The target is a putative secreted protein from Ixodes.

Target sequence: MLLKIFTAVLISMAVQNGAISEVTQENNACLKLIEKIGGIACHLIGEGGFYRLGQSTCLISCSGGTYSISLPDGTCDRTLEPENWQGYFQLFHHLPPLQYENCDERWTEKLQRWLQEWEKRNKTAYNSICMKKAH

Starting minibinder sequence: MKEKYLKFKELQYQIVEVVFQMNQSDDKEEIEEKKKEFDELISQMKEFVKELEKEYEAEGGKNKKLENLILNAKEFIKLIRLSVEKILIKKAQ

Co-folded model of the target and the binder:
């Protein structure tokens, strides 16, 4: 009874904040970075391009369909680990967000560093393939 | 698509709330009651997914936003059910 009222308040707050325009949130910097990284990573492993981000799994799926790429630690709180929710609730008085609804500078900085890592891998692979000389 | 996304989020938060309550409880009768609530809400989400799949096919299987919502809902159902199973095993010890 009391908890159902609490749930209704949480749902109403999410809806009234207007944060949910589409499932992808078109102006979300974190999602744009993840898509760019996924494109590079999927291409380098021979799996085509970025297909989607699994919001509950925090896994990038490639259009090739064979492999998934995990997001780095601290860039996704979307793992379903209910054991940790009690501590979070005691500190913040709401349950953790289930998506990148709160993309902030800390998250974008982590994702930008991850992008730089993939860009370096891409450059190394390009140099190894395109710069090789006849033997 | 906005109406479908809001219905998904409403069900998702209701399910997460029930799982949170289940995990906090040490009362076996309360845990069993929350398990029944969880199962009912999962059933409602599965019915919702079937409605989305019917609409997806009726639109020709080309709507990428609807496809993504369906996949997100299916992933959520699969993973949250595994989390509940893990909780119930720990509570039985």
């Amino acid at each position: 009874m009391l908890l159902k009222i609490f749930t209704a308040v949480l749902i109403s707050m999410a809806v009234q904040n207007g944060a949910i325009s589409e499932v992808t949130q078109e102006n979300n910097a974190c999602l744009k970075l993840i898509e760019k990284i996924g494109g590079i990573a999927c291409h380098l492993i021979g799996e085509g391009g970025f297909y989607r981000l699994g919001q509950s799994t925090c896994l990038i799926s490639c259009s090739g369909g064979t492999y998934s790429i995990s997001l780095p630690d601290g860039t996704c709180d979307r793992t379903l680990e209910p054991e940790n929710w009690q501590g979070y609730f005691q500190l913040f008085h709401h349950l953790p967000p289930l998506q990148y609804e709160n993309c902030d500078e800390r998250w974008t900085e982590k994702l930008q560093r991850w992008l730089q890592e993939w860009e370096k891998r891409n450059k190394t692979a390009y140099n190894s393939i395109c710069m090789k000389k006849a033997h | 698509m906005k109406e479908k996304y809001l219905k998904f989020k409403e069900l998702q938060y209701q399910i997460v709330e029930v799982v949170f309550q289940m995990n906090q409880s040490d009362d076996k009768e309360e845990i069993e009651e929350k398990k029944k609530e969880f199962d009912e809400l999962i059933s409602q989400m599965k019915e919702f997914v079937k409605e989305l799949e019917k609409e997806y096919e009726a639109e020709g299987g080309k709507n990428k936003k609807l496809e993504n919502l369906i996949l997100n809902a299916k992933e959520f159902i699969k993973l949250i059910r595994l989390s509940v199973e893990k909780i119930l095993i720990k509570k039985a010890q």

All structures and outcomes described here are computed predictions for the binding interface, not measurements.

## Design 1: positions 10 and 71

The starting binder, which serves as the first working design, receives Glu10Lys/Leu71Glu. Its Glu10, on helix 1, rests against target Ile11, and its Leu71, on helix 3, against target Tyr51 and Arg52. Predicted binding is weaker. The model cannot place this variant reliably, but a carboxylate may be a poor substitute for leucine against an aromatic ring, even with an arginine nearby.

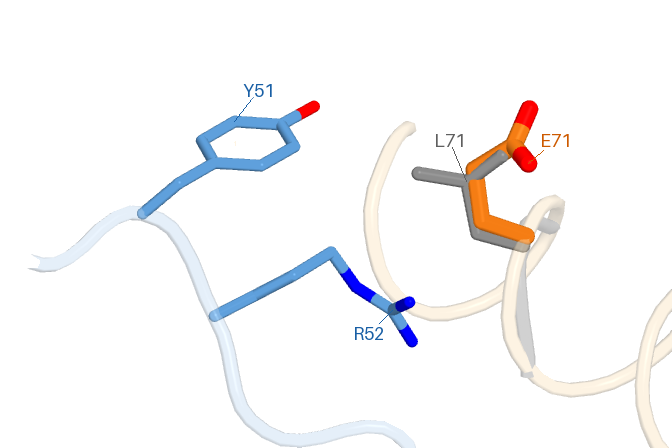
Leu71Glu is laid onto the earlier pose beside target Tyr51 and Arg52, with the old side chain gray, the new one orange and target residues blue. Each close-up shows one of several predicted models, with close polar atoms joined by dashes; some don't hold up in repeat predictions, and the text doesn't count them.

## Design 2: positions 71 and 76

Leu71Ile/Phe76Met changes two hydrophobic residues of helix 3, the leucine touching target Tyr51 and Arg52 and the phenylalanine touching target Leu80. The result is a poorer predicted binder, with no dependable docking arrangement. Both replacements are still nonpolar, which suggests that shape matters at one or both sites.

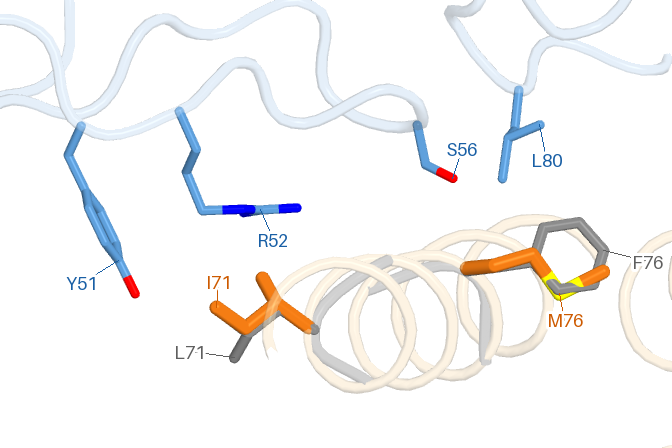
Leu71Ile/Phe76Met is overlaid on the earlier pose, with target Tyr51, Arg52, Ser56 and Leu80.

## Design 3: positions 10 and 17

Glu10Phe/Glu17Tyr puts two aromatic rings on helix 1. Binder Glu10 contacts target Ile11, while Glu17 lies against target Leu3 and hydrogen-bonds to target Thr7. This design is predicted to bind more weakly. Its contacts are uncertain, though hydrophobic neighbors alone do not mean there is room for a ring.

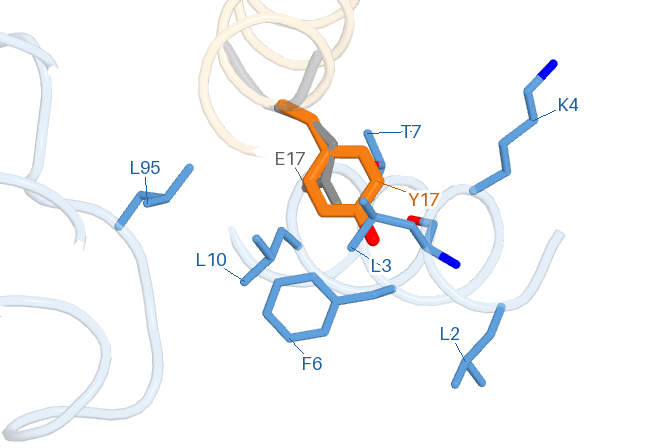
Glu17Tyr is placed on the earlier pose near target Leu3, Phe6, Thr7 and Leu10.

## Design 4: positions 2 and 69

Lys2Met/Leu69Tyr alters two binder residues that have no consistent contact with the target. By the model, the variant is less likely to bind. No reliable pose emerges, and the contacts do not explain the loss.

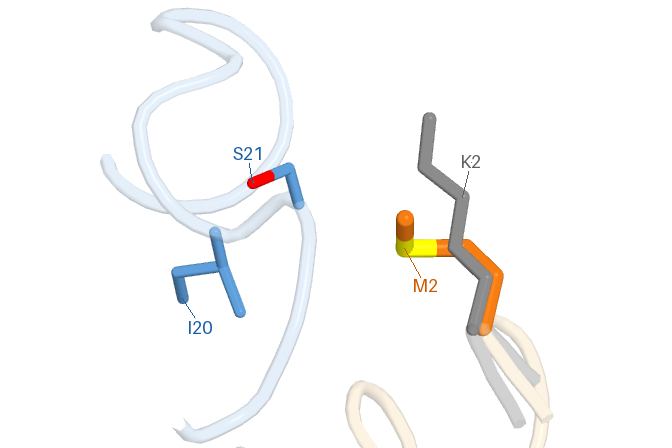
Lys2Met is superimposed on the earlier pose, with target Ile20 and Ser21.

## Design 5: positions 10 and 75

Glu10Ile/Glu75Lys replaces the glutamate beside target Ile11 and the one that forms a salt bridge with target Arg52. Predicted binding weakens, and the binder's placement is unresolved. A plausible cause is that lysine at 75 turns an attractive charge pair into a repulsive one, although the isoleucine may contribute.

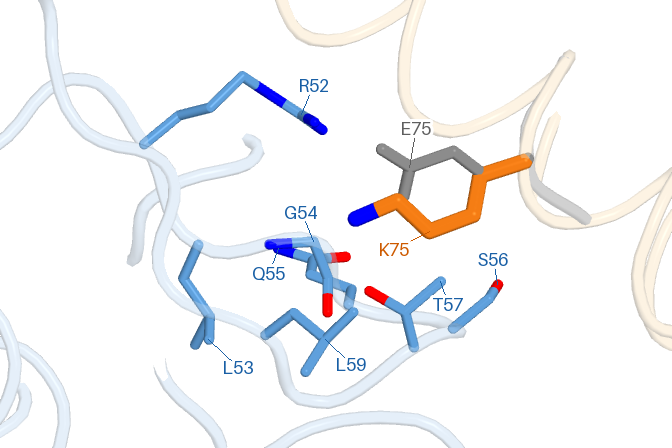
Glu75Lys is laid onto the earlier pose near target Arg52, Gln55, Ser56 and Thr57.

## Design 6: positions 17 and 68

Glu17Leu/Asn68Gln changes two hydrogen-bonding residues: binder Glu17 pairs with target Thr7 and touches target Leu3, and binder Asn68 pairs with target Arg52. The design is a poorer predicted binder and lacks a trustworthy pose. Leucine cannot make a side-chain hydrogen bond, and glutamine carries its amide farther out, so either bond could be lost.

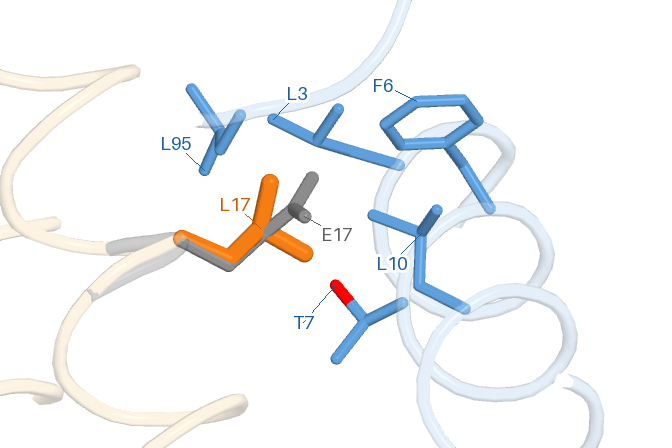
Glu17Leu is shown on the earlier pose with target Leu3, Phe6, Thr7 and Leu10.

## Design 7: positions 16 and 17

Val16Arg/Glu17Gln changes neighbors on helix 1, where the valine touches target Trp85 and the glutamate meets target Leu3 and Thr7. The variant is predicted to bind more tightly and becomes the working design.

Binder Arg16 lies against target Trp85 and Leu95 and hydrogen-bonds to the target backbone at Thr79 and Pro96, while Gln17 only grazes target Leu95. The binder shifts, bringing its Phe8 and Gln12 to target Gln55 and its Asn23 against target Pro82. Arginine probably suits this site because its stem covers nonpolar surface while its tip reaches backbone carbonyls, but the two mutations are not tested separately.

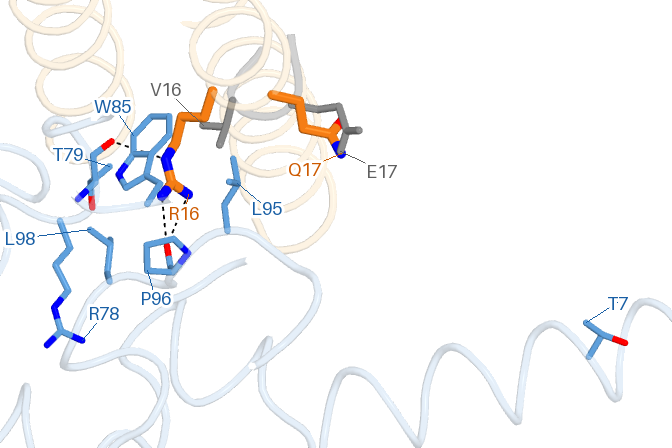
Val16Arg/Glu17Gln is shown with target Thr7, Thr79, Trp85, Leu95 and Pro96.

## Design 8: positions 67 and 83

Glu67Phe/Ser83Ile makes two polar sites on helix 3 hydrophobic. The glutamate touches and hydrogen-bonds to target Tyr51, and the serine bonds to the backbone of target Leu80. Predicted binding is much weaker. The model finds no convincing arrangement, possibly because both side-chain hydrogen bonds are removed and extra bulk takes their place.

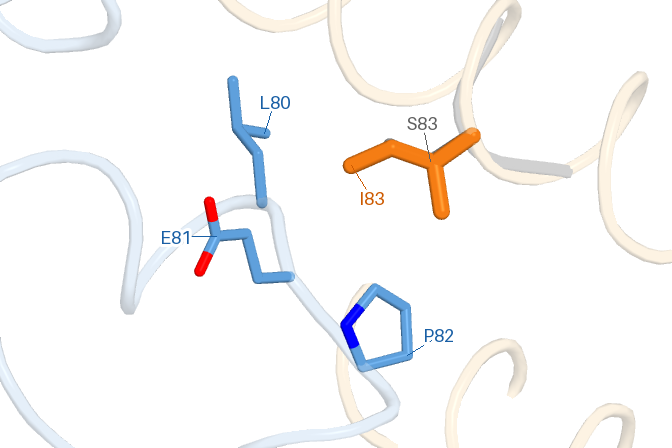
Ser83Ile is overlaid on the earlier pose beside target Leu80, Glu81 and Pro82.

## Design 9: positions 9 and 23

In Lys9Thr/Asn23Val, the outgoing lysine forms a salt bridge with target Glu101 and the asparagine rests on target Pro82. This design is far less likely to bind, by the model, and its contacts cannot be assigned. Short, neutral threonine cannot replace the charge pair, which may account for part of the drop.

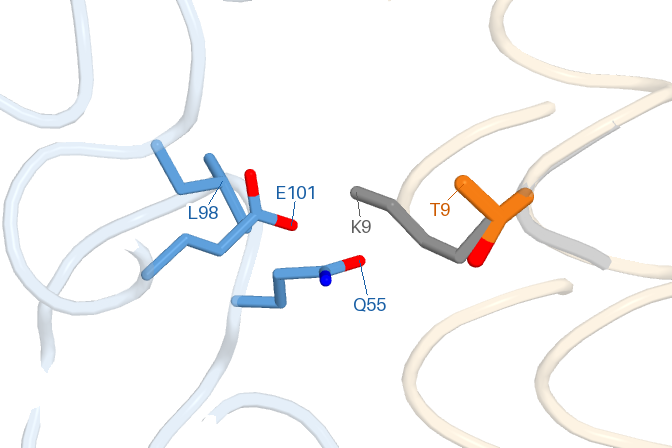
Lys9Thr is placed on the earlier pose with target Gln55, Leu98 and Glu101.

## Design 10: positions 16 and 23

Arg16Met/Asn23Tyr exchanges the arginine that contacts target Trp85, Leu95 and nearby backbone, along with the asparagine on target Pro82. Predicted binding is stronger, and both mutations enter the working design.

Binder Met16 sits against target Trp85 and Leu98, and Tyr23 spans target Pro82 and Glu83. Binder Leu71 loses its contact with target Tyr51. The broad tyrosine ring may more than repay the arginine's lost hydrogen bonds, though methionine's own packing could also help.

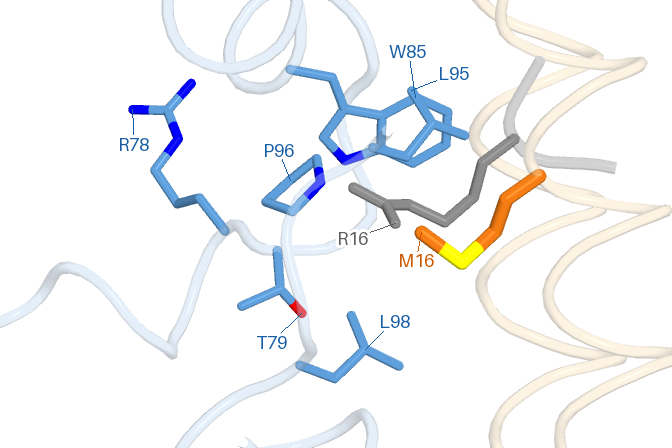
Arg16Met is shown among target Thr79, Trp85, Leu95, Pro96 and Leu98.

## Design 11: positions 9 and 83

Lys9Met/Ser83Asp changes the lysine paired with target Glu101 and the serine bonded to the backbone of target Leu80. The variant is a much poorer predicted binder, without a settled pose. Methionine keeps much of lysine's length but not its charge, and aspartate cannot donate a hydrogen bond as serine does. Either could be responsible.

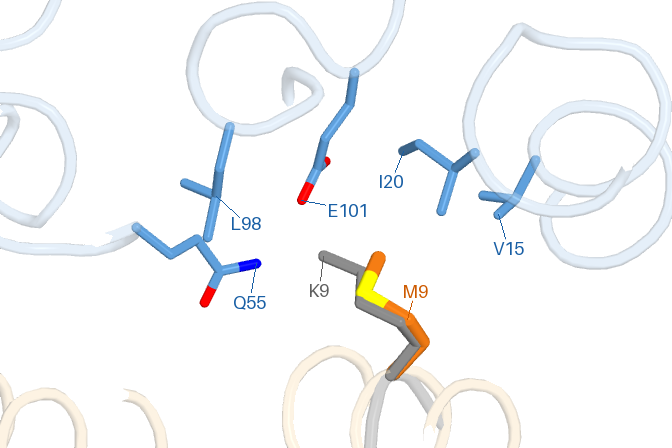
Lys9Met is superimposed on the earlier pose near target Ile20, Leu98 and Glu101.

## Design 12: positions 75 and 76

Glu75Asn/Phe76Leu shortens adjacent residues on helix 3. The glutamate pairs with target Arg52 and touches target Thr57, and the phenylalanine meets target Leu80. The design is predicted to bind far more weakly, and its geometry is uncertain. Together with designs 2 and 5, this suggests a need for the negative charge, the ring or both.

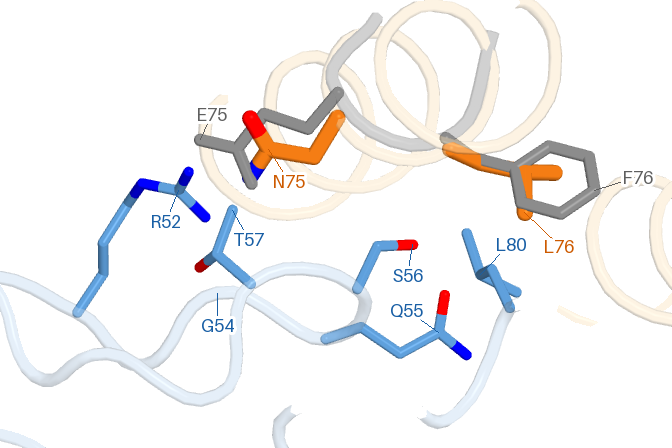
Glu75Asn/Phe76Leu is laid onto the earlier pose with target Arg52, Thr57 and Leu80.

## Design 13: positions 13 and 71

Tyr13Gln/Leu71Ser replaces a tyrosine that leans on target Leu95 and bonds to its backbone, and a leucine against target Arg52. Predicted binding is weaker. Binder Gln13 makes no lasting contact, and Ser71 scarcely reaches the target arginine. Binder Glu67 also loses its packing on target Tyr51, and Asn68 its bond to target Arg52, so the leucine may help seat its neighbors.

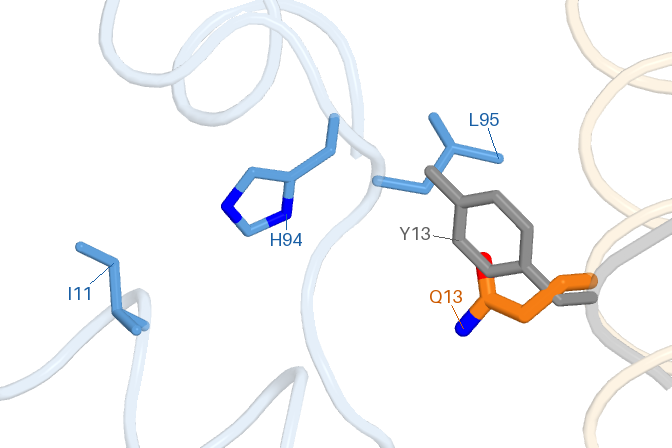
Tyr13Gln is shown with target Ile11, His94 and Leu95.

## Design 14: positions 13 and 16

Tyr13Asp/Met16Arg changes the tyrosine on target Leu95 and the methionine on target Trp85 and Leu98. Predicted binding is about the same, so the working design stays.

Binder Asp13 has no stable partner, and Phe8 leaves target Gln55. Binder Arg16 contacts target Trp85, Leu95 and Leu98 and bonds to the backbone of target Pro96. A gain at 16 may be cancelling a loss at 13.

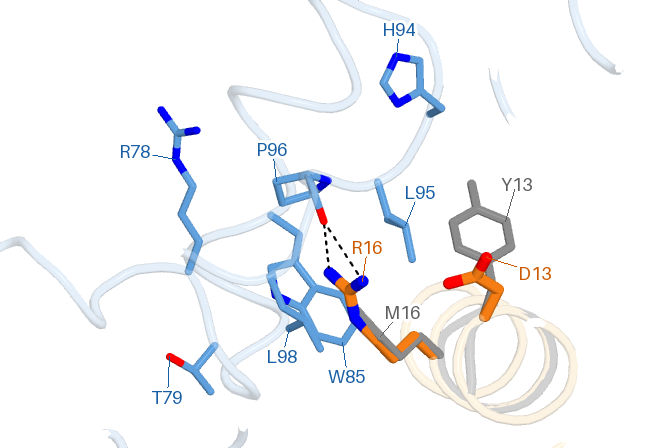
Tyr13Asp/Met16Arg is shown with target Trp85, His94, Leu95, Pro96 and Leu98.

## Design 15: positions 23 and 76

Tyr23Asn/Phe76Val replaces two rings, one over target Pro82 and Glu83 and the other on target Leu80. By the model, this design is much less likely to bind.

Binder Asn23 only brushes target Pro82, while Val76 still reaches target Leu80. The binder moves, its Met16 gaining target Leu95 and its Glu75 gaining target Ser56. However, binder Phe8 and Gln12 lose their contacts with target Gln55, and Tyr13 no longer packs against target Leu95. The rings may help hold the whole binder in register.

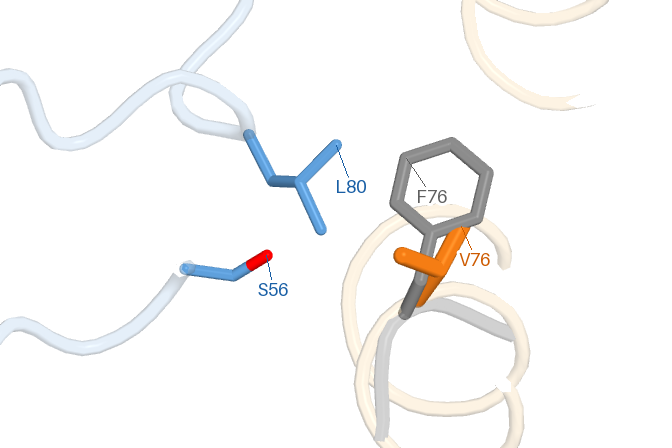
Phe76Val is shown beside target Ser56 and Leu80.

## Design 16: positions 23 and 72

Tyr23Lys/Asn72Ser changes the tyrosine on target Pro82 and Glu83, plus an asparagine that bonds to target Arg52 and the backbone of target Gln55. Predicted binding is far weaker, with no credible pose. Serine is probably too short to bridge both partners, and flexible lysine lacks a flat face to set against the proline.

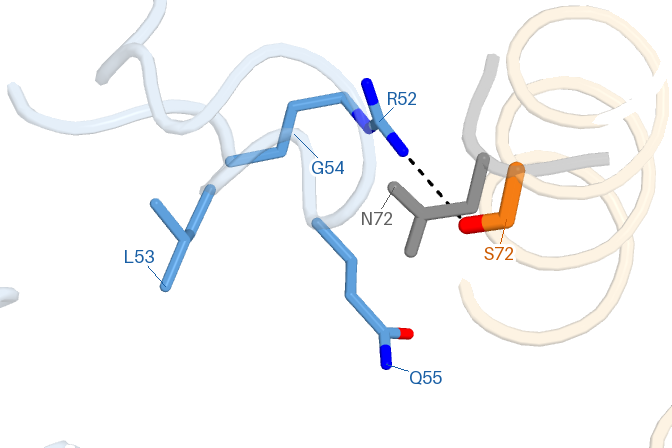
Asn72Ser is overlaid on the earlier pose with target Arg52, Leu53, Gly54 and Gln55.

## Design 17: positions 5 and 67

Tyr5Thr/Glu67Tyr replaces the tyrosine touching target Ile20 and the glutamate bonded to target Tyr51. The variant is predicted to bind more weakly. Binder Thr5 meets target Glu22, Tyr67 makes only glancing contact with target Tyr51, and binder Lys65 loses its salt bridge to target Glu26. The lost polar contacts on helix 3 are a plausible cause.

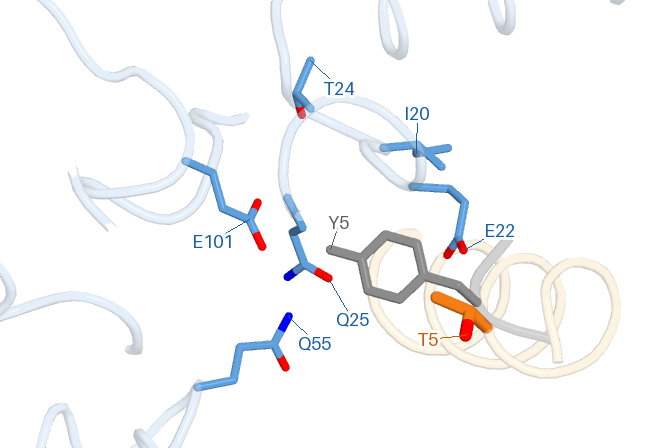
Tyr5Thr is shown with target Ile20, Glu22, Thr24 and Gln25.

## Design 18: positions 5 and 16

Tyr5Glu/Met16Arg changes the tyrosine on target Ile20 and the methionine on target Trp85 and Leu98. This is a better predicted binder, and it becomes the working design.

Binder Glu5 lies along target Thr24 and Gln25, bonding to the latter's backbone. Binder Arg16 again contacts target Trp85, Leu95, Leu98 and the Pro96 backbone. Binder Lys2 now reaches target Thr24, and Lys9 touches target Ile20 and bonds to the backbone of target Ser21. Unlike design 14, this variant has arginine alongside Tyr13, which may explain the gain together with the new contacts early in helix 1.

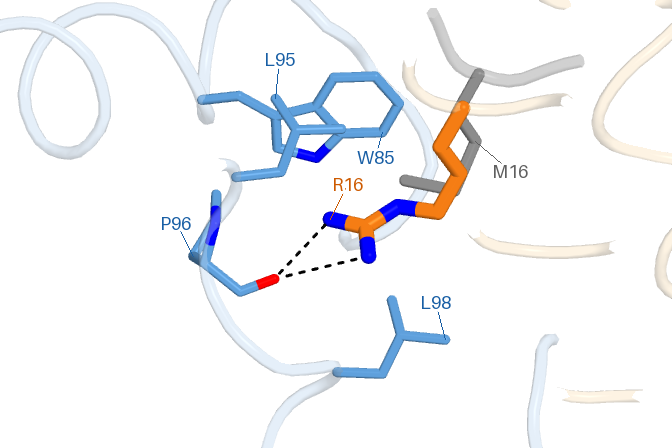
Met16Arg is shown among target Trp85, Leu95, Pro96 and Leu98.

## The best design and what the predictions favor

Design 18 is the best overall and is predicted to bind far more tightly than the start, from which it differs by Tyr5Glu/Val16Arg/Glu17Gln/Asn23Tyr.

Final sequence: MKEKELKFKELQYQIRQVVFQMYQSDDKEEIEEKKKEFDELISQMKEFVKELEKEYEAEGGKNKKLENLILNAKEFIKLIRLSVEKILIKKAQ

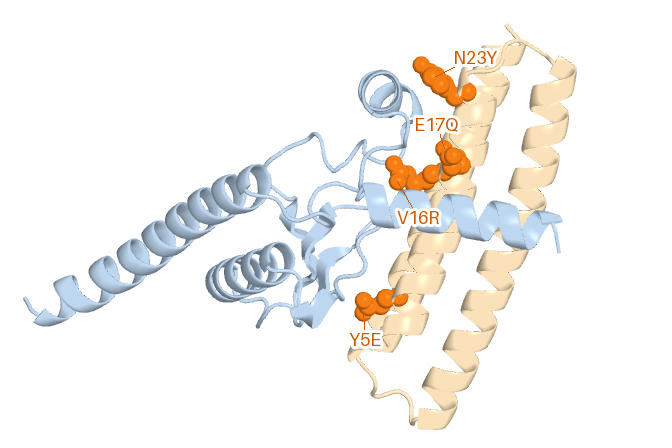
The whole final complex has the target in pale blue and the binder in pale orange, with side chains that differ from the start as orange spheres.

Because the mutations come in pairs, preferences at single positions are inferences. On binder helix 1, the predictions favor large side chains over the nonpolar surface formed by target Pro82, Trp85, Phe89, Leu95 and Leu98. That means tyrosines at 13 and 23 and a long residue at 16, where methionine packs and arginine adds backbone hydrogen bonding. Binder Phe20 also covers this surface but is never varied. Nearer the binder's N-terminus, Glu5 and Lys9 bond to the target backbone between Ser21 and Gln25. That lysine's salt bridge with target Glu101 is absent from the final interface, so its value may go beyond charge.

On helix 3, the predictions favor keeping the starting residues. Binder Asn68, Asn72 and Glu75 offer target Arg52 hydrogen bonds and a negative charge, with Leu71 packed alongside. Binder Glu67 bonds to target Tyr51, while target Leu80 takes a ring from position 76 and a small hydrogen-bond donor from position 83. Every design that alters this helix is a poorer predicted binder. The predictions argue most against reversing or removing the charge at 75, trading the polar residues at 67 and 83 for bulky ones, replacing Lys9, and giving up the rings at 23 and 76.